# Reading a nanobody interface on a YHS domain protein, mutant by mutant

The target is a YHS domain protein from Pseudomonadota.

Target sequence: MARRFFISLLLFLFTGQNYAGGYFNSNARGVAIGGYDPVVYFVLKMAAQGTDAHQTDWQGVTWYFSNEKHKNMFVSDPEGFAPKFGGWCAMAMTGGQVAEVDFDNGWTVDATGLYFNINKDVRLRWLRGYNRNVRKGNESWPDTRRAIEQGSATIHRRTQMPDYYND

Starting nanobody, numbered sequentially along the chain: QVQLVESGGGLVQAGGSLRLSCAASGSIFENALMGWYRQAPGKQRELVAAIFTGRYTEYADSVKGRFTLSRDNAKNTVYLQMNSLKPEDTAVYYCNVHNYESYWGQGTQVTVSS

Everything below is computed, not measured: each effect reported here rests on how a structure prediction model scores the modelled interface.

## 1. L33E + F52L + T53S + G54L

This mutant combines four substitutions, one in CDR1 (L33E) and three in CDR2, and it is predicted to bind far more weakly than the parent sequence. In the parent, Leu33 packs against the target's Lys45, Val109, Asp110 and Ala111, while Phe52 sits against Phe42, Val43, Met73 and Phe81. Thr53 hydrogen-bonds to the target's Asp77, and the backbone of Gly54 pairs with that of Ala111. None of the four new side chains is placed reliably. A charge at 33 and a lost aromatic ring at 52 could both hurt, but the mutant cannot separate them. The parent stays as it was.

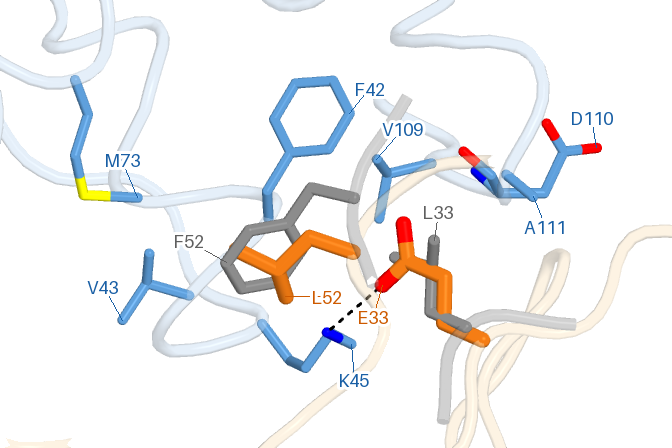
Close-up of L33E and F52L, with the old side chains in gray, the new ones in orange and the target's Phe42, Val43, Lys45, Met73, Val109, Asp110 and Ala111 in blue. Here and below, any dashes link polar atoms that lie close in one sampled model; the text counts only contacts that most of the models share.

## 2. L33H

Changing Leu33 alone to histidine is predicted to impair binding severely. His33 still packs on the target's Val109, Asp110 and Ala111, reaches Phe42, and hydrogen-bonds to the backbone of Asp110 and Ala111. Elsewhere, the binder's Asn96 and Ser102 lose their contacts with Lys45, although Arg55 gains a salt bridge with Asp77. The likely problem is a polar ring where an apolar side chain fits better; the new hydrogen bonds do not make up for it. Leu33 is kept.

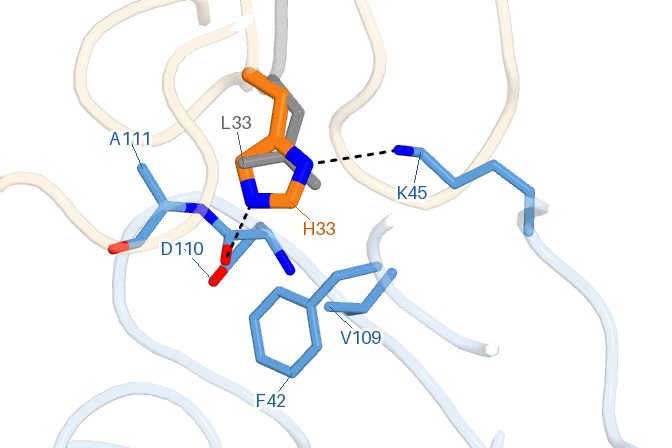
Close-up of L33H beside the target's Phe42, Lys45, Val109, Asp110 and Ala111.

## 3. S102A

With this CDR3 substitution, predicted affinity falls sharply. Ser102 packs on the target's Lys45 in the parent sequence, and Ala102 has no lasting contact with the target. The binder's Arg55 picks up a salt bridge with Asp77, yet the result is still much worse. Losing one small contact seems too little to explain so large a drop, so the cause remains open. Ser102 stays.

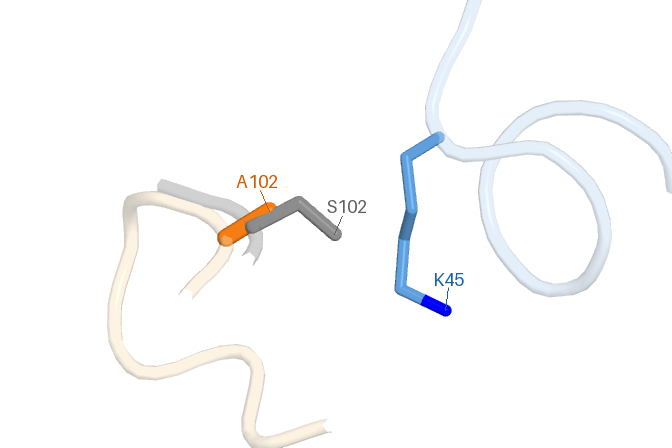
Close-up of S102A beside the target's Lys45.

## 4. N31M

Methionine at CDR1 position 31 is predicted to be deleterious, though less drastically than the mutants so far. Asn31 packs on the target's Asp110 and Thr112, and its backbone hydrogen-bonds with that of Ala111. Met31 keeps the backbone bond but moves its packing to Tyr130. Contacts from the binder's His98 to Trp107 and from Ser102 to Lys45 also disappear. A plausible reading is that a bulky apolar side chain suits the polar surroundings of Asp110 and Thr112 poorly. The parent sequence is unchanged.

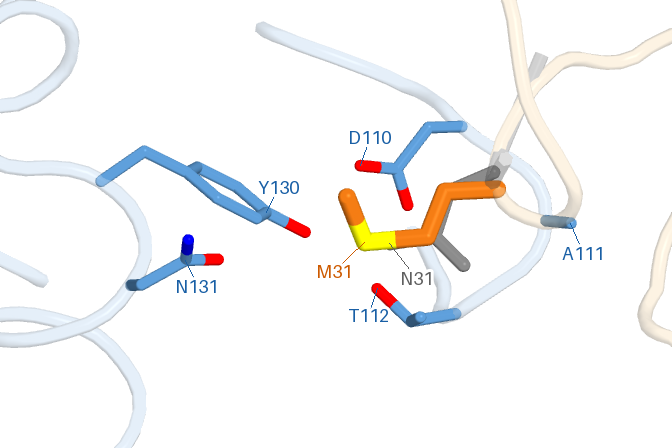
Close-up of N31M beside the target's Asp110, Ala111, Thr112, Tyr130 and Asn131.

## 5. F52D

Predicted affinity is much lower with aspartate in place of Phe52 in CDR2. The parent's ring lies against the target's Phe42, Val43, Met73 and Phe81, an almost wholly apolar patch. The model settles on no dependable position for Asp52. A negative charge is probably a poor match for that greasy surface. Phe52 remains.

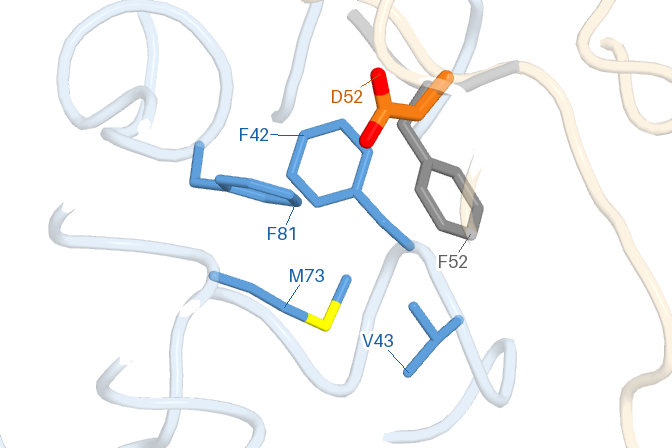
Close-up of F52D beside the target's Phe42, Val43, Met73 and Phe81.

## 6. L33Q

Glutamine at position 33 is predicted to bind more weakly, a plain loss rather than a large one. Gln33 hydrogen-bonds to the target's Lys45 and still packs on Asp110 and Ala111, but contact with Val109 is gone. Around it, Arg55 and His98 gain polar contacts with Asp77 and the Val109 backbone, while Asn31, Tyr37 and Asn96 each lose one. As with histidine, added polarity appears to cost more than the new hydrogen bond returns. Leu33 is retained.

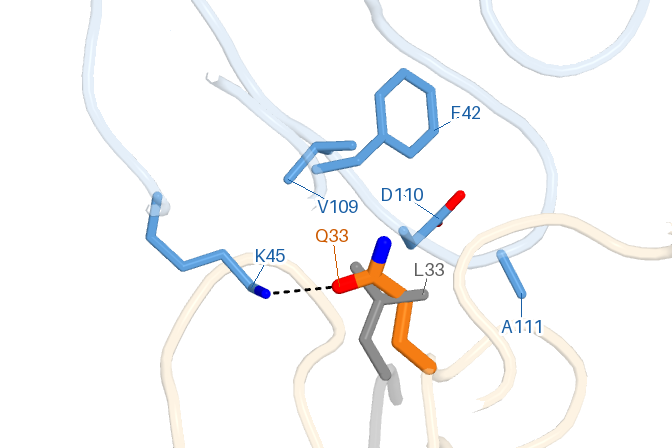
Close-up of L33Q beside the target's Phe42, Lys45, Val109, Asp110 and Ala111.

## 7. G54I

Replacing Gly54 in CDR2 with isoleucine is predicted to improve binding. The backbone hydrogen bond with the target's Ala111 survives, and the new side chain now packs on that same alanine. Leu33 also reaches Phe42, and Arg55 both packs on and forms a salt bridge with Asp77; the Ser102 contact with Lys45 is lost. Added apolar surface beside Ala111 is a likely contributor. Ile54 is carried forward into the new parent sequence.

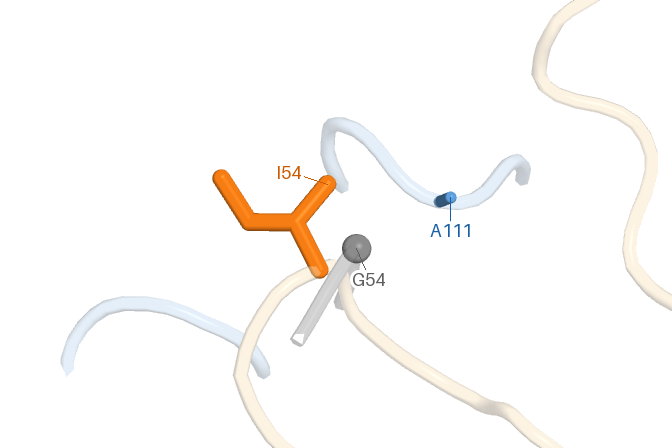
Close-up of G54I beside the target's Ala111.

## 8. R55K + E58R + N96W + H98I

These four substitutions, two in CDR2 and two in CDR3, are together predicted to weaken binding greatly. In the parent, Arg55 forms a salt bridge with the target's Asp77, Glu58 forms one with Lys69, Asn96 hydrogen-bonds to Lys45, and His98 packs on Lys45, Trp107 and Val109. All four replacements lack a trustworthy placement. E58R would put like charges together near Lys69, which may contribute, but no single change can be blamed. None is kept.

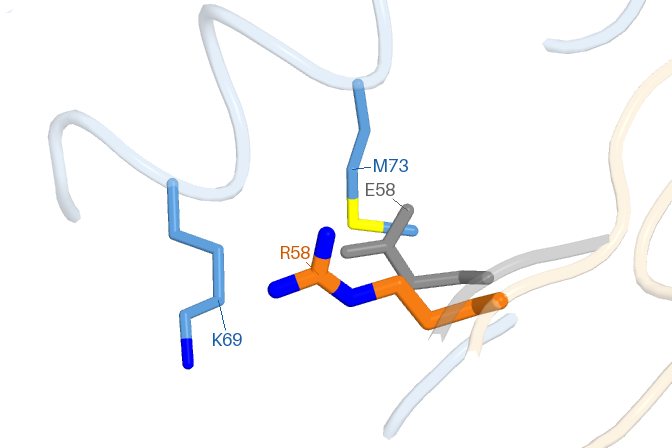
Close-up of E58R beside the target's Lys69 and Met73.

## 9. H98Y

Tyrosine at CDR3 position 98 is predicted to be beneficial. His98 packs on the target's Lys45, Trp107 and Val109; Tyr98 holds on to Lys45 and Val109 but not Trp107. The binder's Tyr100 gains packing on Thr108, while Tyr37 loses its hydrogen bond to the backbone of Val43. The contact count hardly explains the gain, though a larger aromatic ring may cover Lys45 and Val109 better. Tyr98 joins the parent sequence.

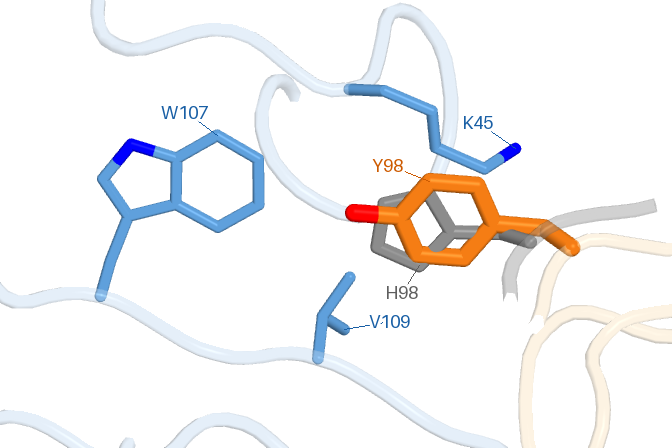
Close-up of H98Y beside the target's Lys45, Trp107 and Val109.

## 10. Y98D

Swapping Tyr98 for aspartate sends predicted affinity down steeply. Asp98 gains a salt bridge with the target's Lys45 but gives up Val109, and Tyr37 recovers its bond to the Val43 backbone. The inference is that the ring's apolar surface is worth more here than a charge pair. Tyr98 stays.

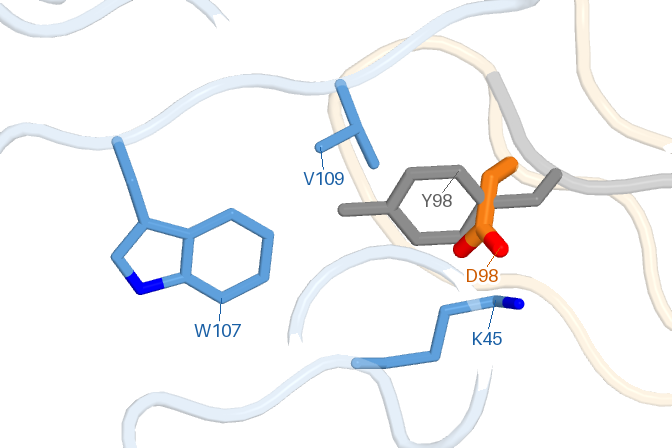
Close-up of Y98D beside the target's Lys45, Trp107 and Val109.

## 11. Y98Q

Glutamine at the same position is also predicted to impair binding, by a smaller but clear margin. Gln98 touches the same two target residues as Tyr98, Lys45 and Val109. Nearby, Tyr100 trades its packing on Thr108 for a hydrogen bond from its backbone to Arg123. Since the direct contacts match, the missing aromatic ring is the likeliest difference. The parent sequence keeps Tyr98.

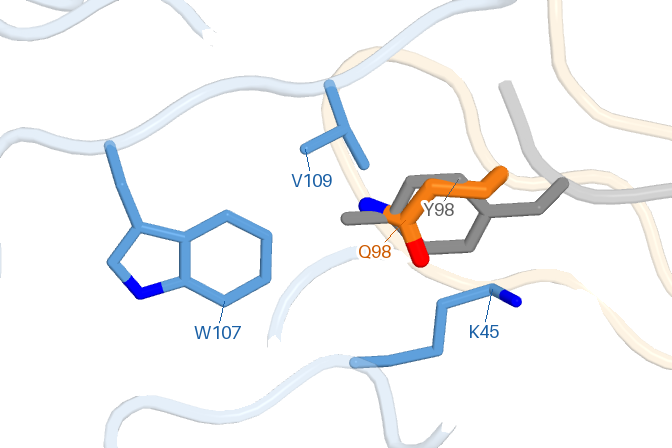
Close-up of Y98Q beside the target's Lys45, Trp107 and Val109.

## 12. T53W

Tryptophan at CDR2 position 53 is predicted to be strongly deleterious. Thr53 packs on the target's Phe42, Gly80 and Phe81 and hydrogen-bonds to Asp77. The model gives Trp53 no settled position. It is probably too large for the space threonine fills, and it replaces the hydroxyl group. Thr53 remains.

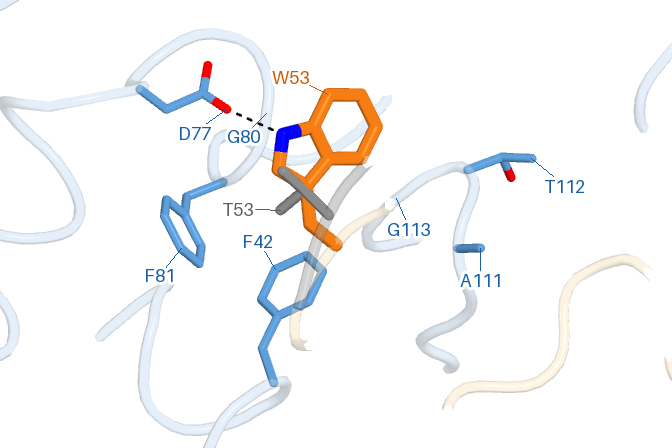
Close-up of T53W beside the target's Phe42, Asp77, Gly80, Phe81, Ala111, Thr112 and Gly113.

## 13. T53I

Isoleucine, much closer to threonine in size, still makes predicted binding far weaker. Ile53 packs on the target's Phe42, Asp77, Gly80 and Phe81, so it keeps the packing but not the hydrogen bond to Asp77. Neighboring contacts thin out too: Phe52 with Phe81, Arg55 with Asp77, and Tyr56 with Ser76. The lost hydroxyl is the simplest explanation. Thr53 stays in the parent.

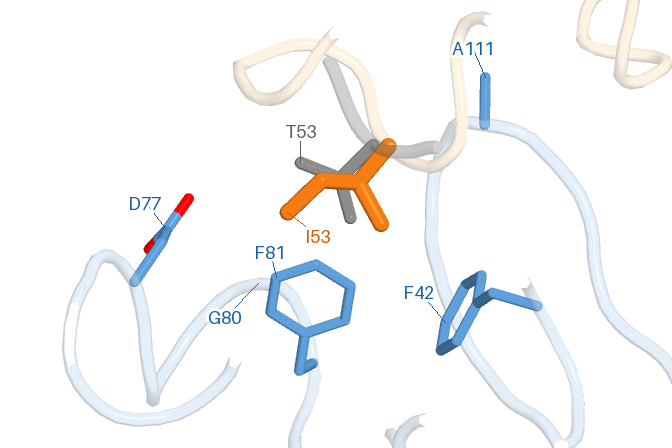
Close-up of T53I beside the target's Phe42, Asp77, Gly80, Phe81 and Ala111.

## 14. Y56E

Glutamate in place of Tyr56, also in CDR2, is expected to reduce affinity by a large margin. Tyr56 packs on the target's Met73, Ser76 and Phe81. Glu56 instead brings its negative charge close to Asp77, which is negative as well. Repulsion, together with the lost ring, likely accounts for the drop. Tyr56 is kept.

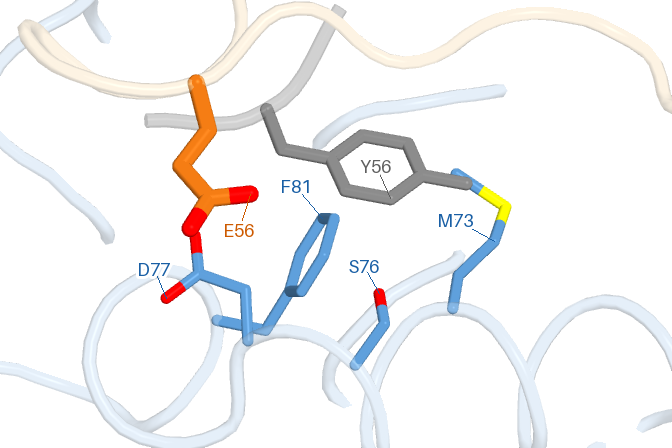
Close-up of Y56E beside the target's Met73, Ser76, Asp77 and Phe81.

## 15. L33D

Aspartate at position 33 is predicted to bind much more weakly than the parent sequence. There, Leu33 packs on the target's Phe42, Asp110 and Ala111. Asp33 cannot be placed with confidence, and its charge would be unwelcome beside Asp110 and the apolar Phe42. Leu33 holds its place.

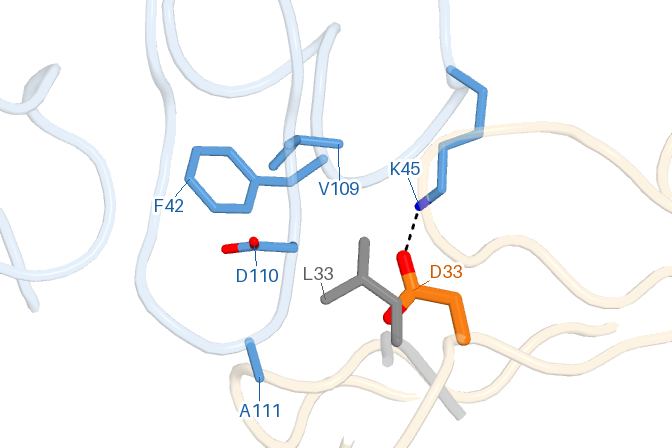
Close-up of L33D beside the target's Phe42, Lys45, Val109, Asp110 and Ala111.

## 16. F52Y

For this substitution, predicted affinity rises. Tyr52 packs on the same four target residues as Phe52: Phe42, Val43, Met73 and Phe81. The only listed change is a loss, Tyr98 no longer packing on Val109, so the contacts do not explain the gain. They do show that the patch accepts another aromatic ring. Tyr52 enters the parent sequence.

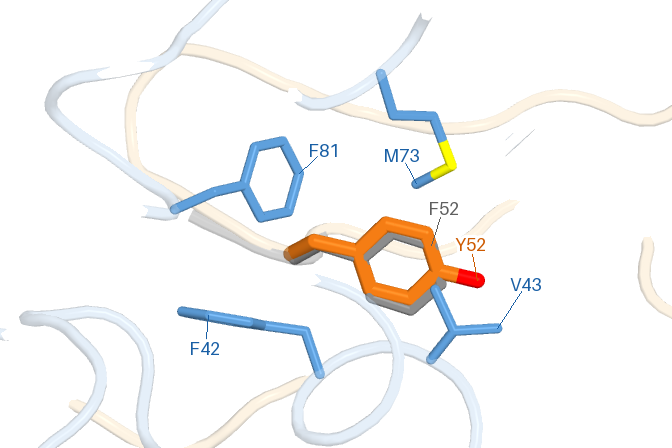
Close-up of F52Y beside the target's Phe42, Val43, Met73 and Phe81.

## 17. N31G + M34V + Y52W + I54L

This set of four, two substitutions in CDR1 and two in CDR2, is predicted to bind more tightly than the parent. Gly31 keeps the backbone bond with the target's Ala111 but drops the packing on Asp110 and Thr112. Position 34 has no steady target contact before or after. Trp52 stays on Phe42, Val43 and Phe81 without Met73, which Glu58 now touches. Leu54 packs on Ala111 more firmly than Ile54 did and has the backbone bond there. That may help, but the credit cannot be divided. All four are carried forward.

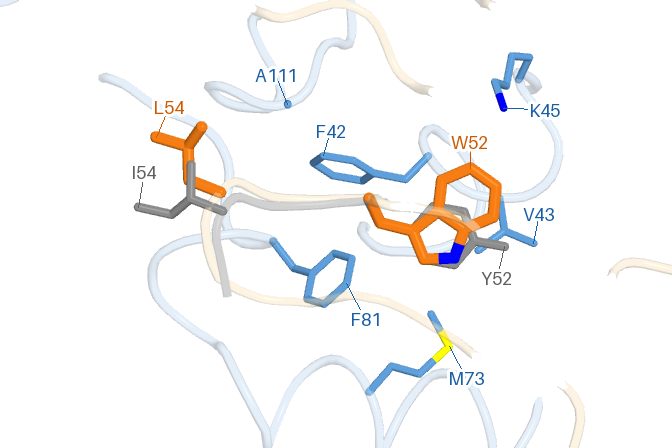
Close-up of Y52W and I54L beside the target's Phe42, Val43, Lys45, Met73, Phe81 and Ala111.

## 18. T53D

Aspartate at position 53 is predicted to impair binding heavily. Thr53 again packs on the target's Phe42, Gly80 and Phe81 and bonds to Asp77, whereas Asp53 has no reliable pose. Placing a negative charge near Asp77 probably causes repulsion. Thr53 is retained.

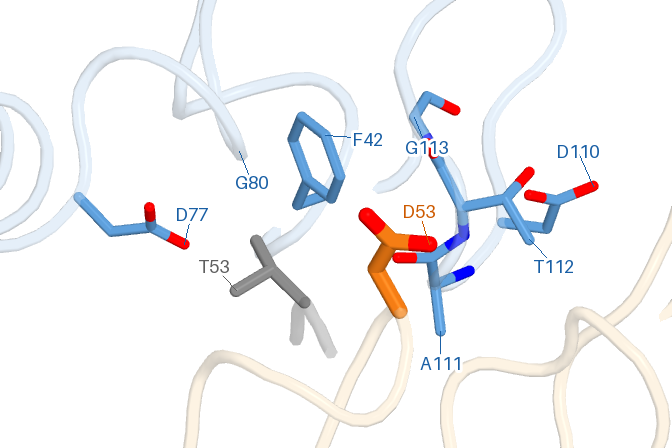
Close-up of T53D, laid onto the earlier design's pose, beside the target's Phe42, Asp77, Gly80, Asp110, Ala111, Thr112 and Gly113.

## The best design and what this target wants

The overall best is the mutant from trial 17, which carries N31G, M34V, F52W, G54L and H98Y relative to the start and is predicted to bind much more tightly than it.

Final sequence: QVQLVESGGGLVQAGGSLRLSCAASGSIFEGALVGWYRQAPGKQRELVAAIWTLRYTEYADSVKGRFTLSRDNAKNTVYLQMNSLKPEDTAVYYCNVYNYESYWGQGTQVTVSS

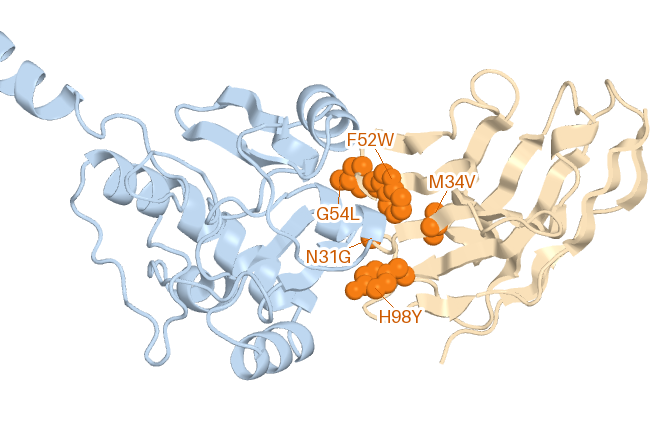
The whole final complex, with the target in pale blue, the binder in pale orange and the side chains that differ from the start as orange spheres.

The predictions favor an apolar core flanked by a few exact polar contacts. Position 33 wants leucine: histidine, glutamine and aspartate each weaken predicted binding. Position 52 wants an aromatic ring against Phe42, Val43 and Phe81. Tyrosine improves on phenylalanine there, tryptophan appears only within an improved group, and aspartate fails badly. Position 54 gains from isoleucine beside Ala111; leucine sits in one better group and one worse, so its own effect is unsettled.

Position 53 favors threonine, which combines modest size with a hydrogen bond to Asp77; tryptophan, isoleucine and aspartate all cost a lot. Position 98 prefers tyrosine over histidine, glutamine or aspartate, even though aspartate pairs with Lys45. Tyr56 is best left aromatic, and new negative charge near Asp77 is best avoided. Arg55 and Glu58 form salt bridges with Asp77 and Lys69 that look worth keeping, though neither was tested alone. At position 31 methionine hurts, while glycine is known only from a group. Ser102 also seems worth keeping, for reasons the contacts leave unclear.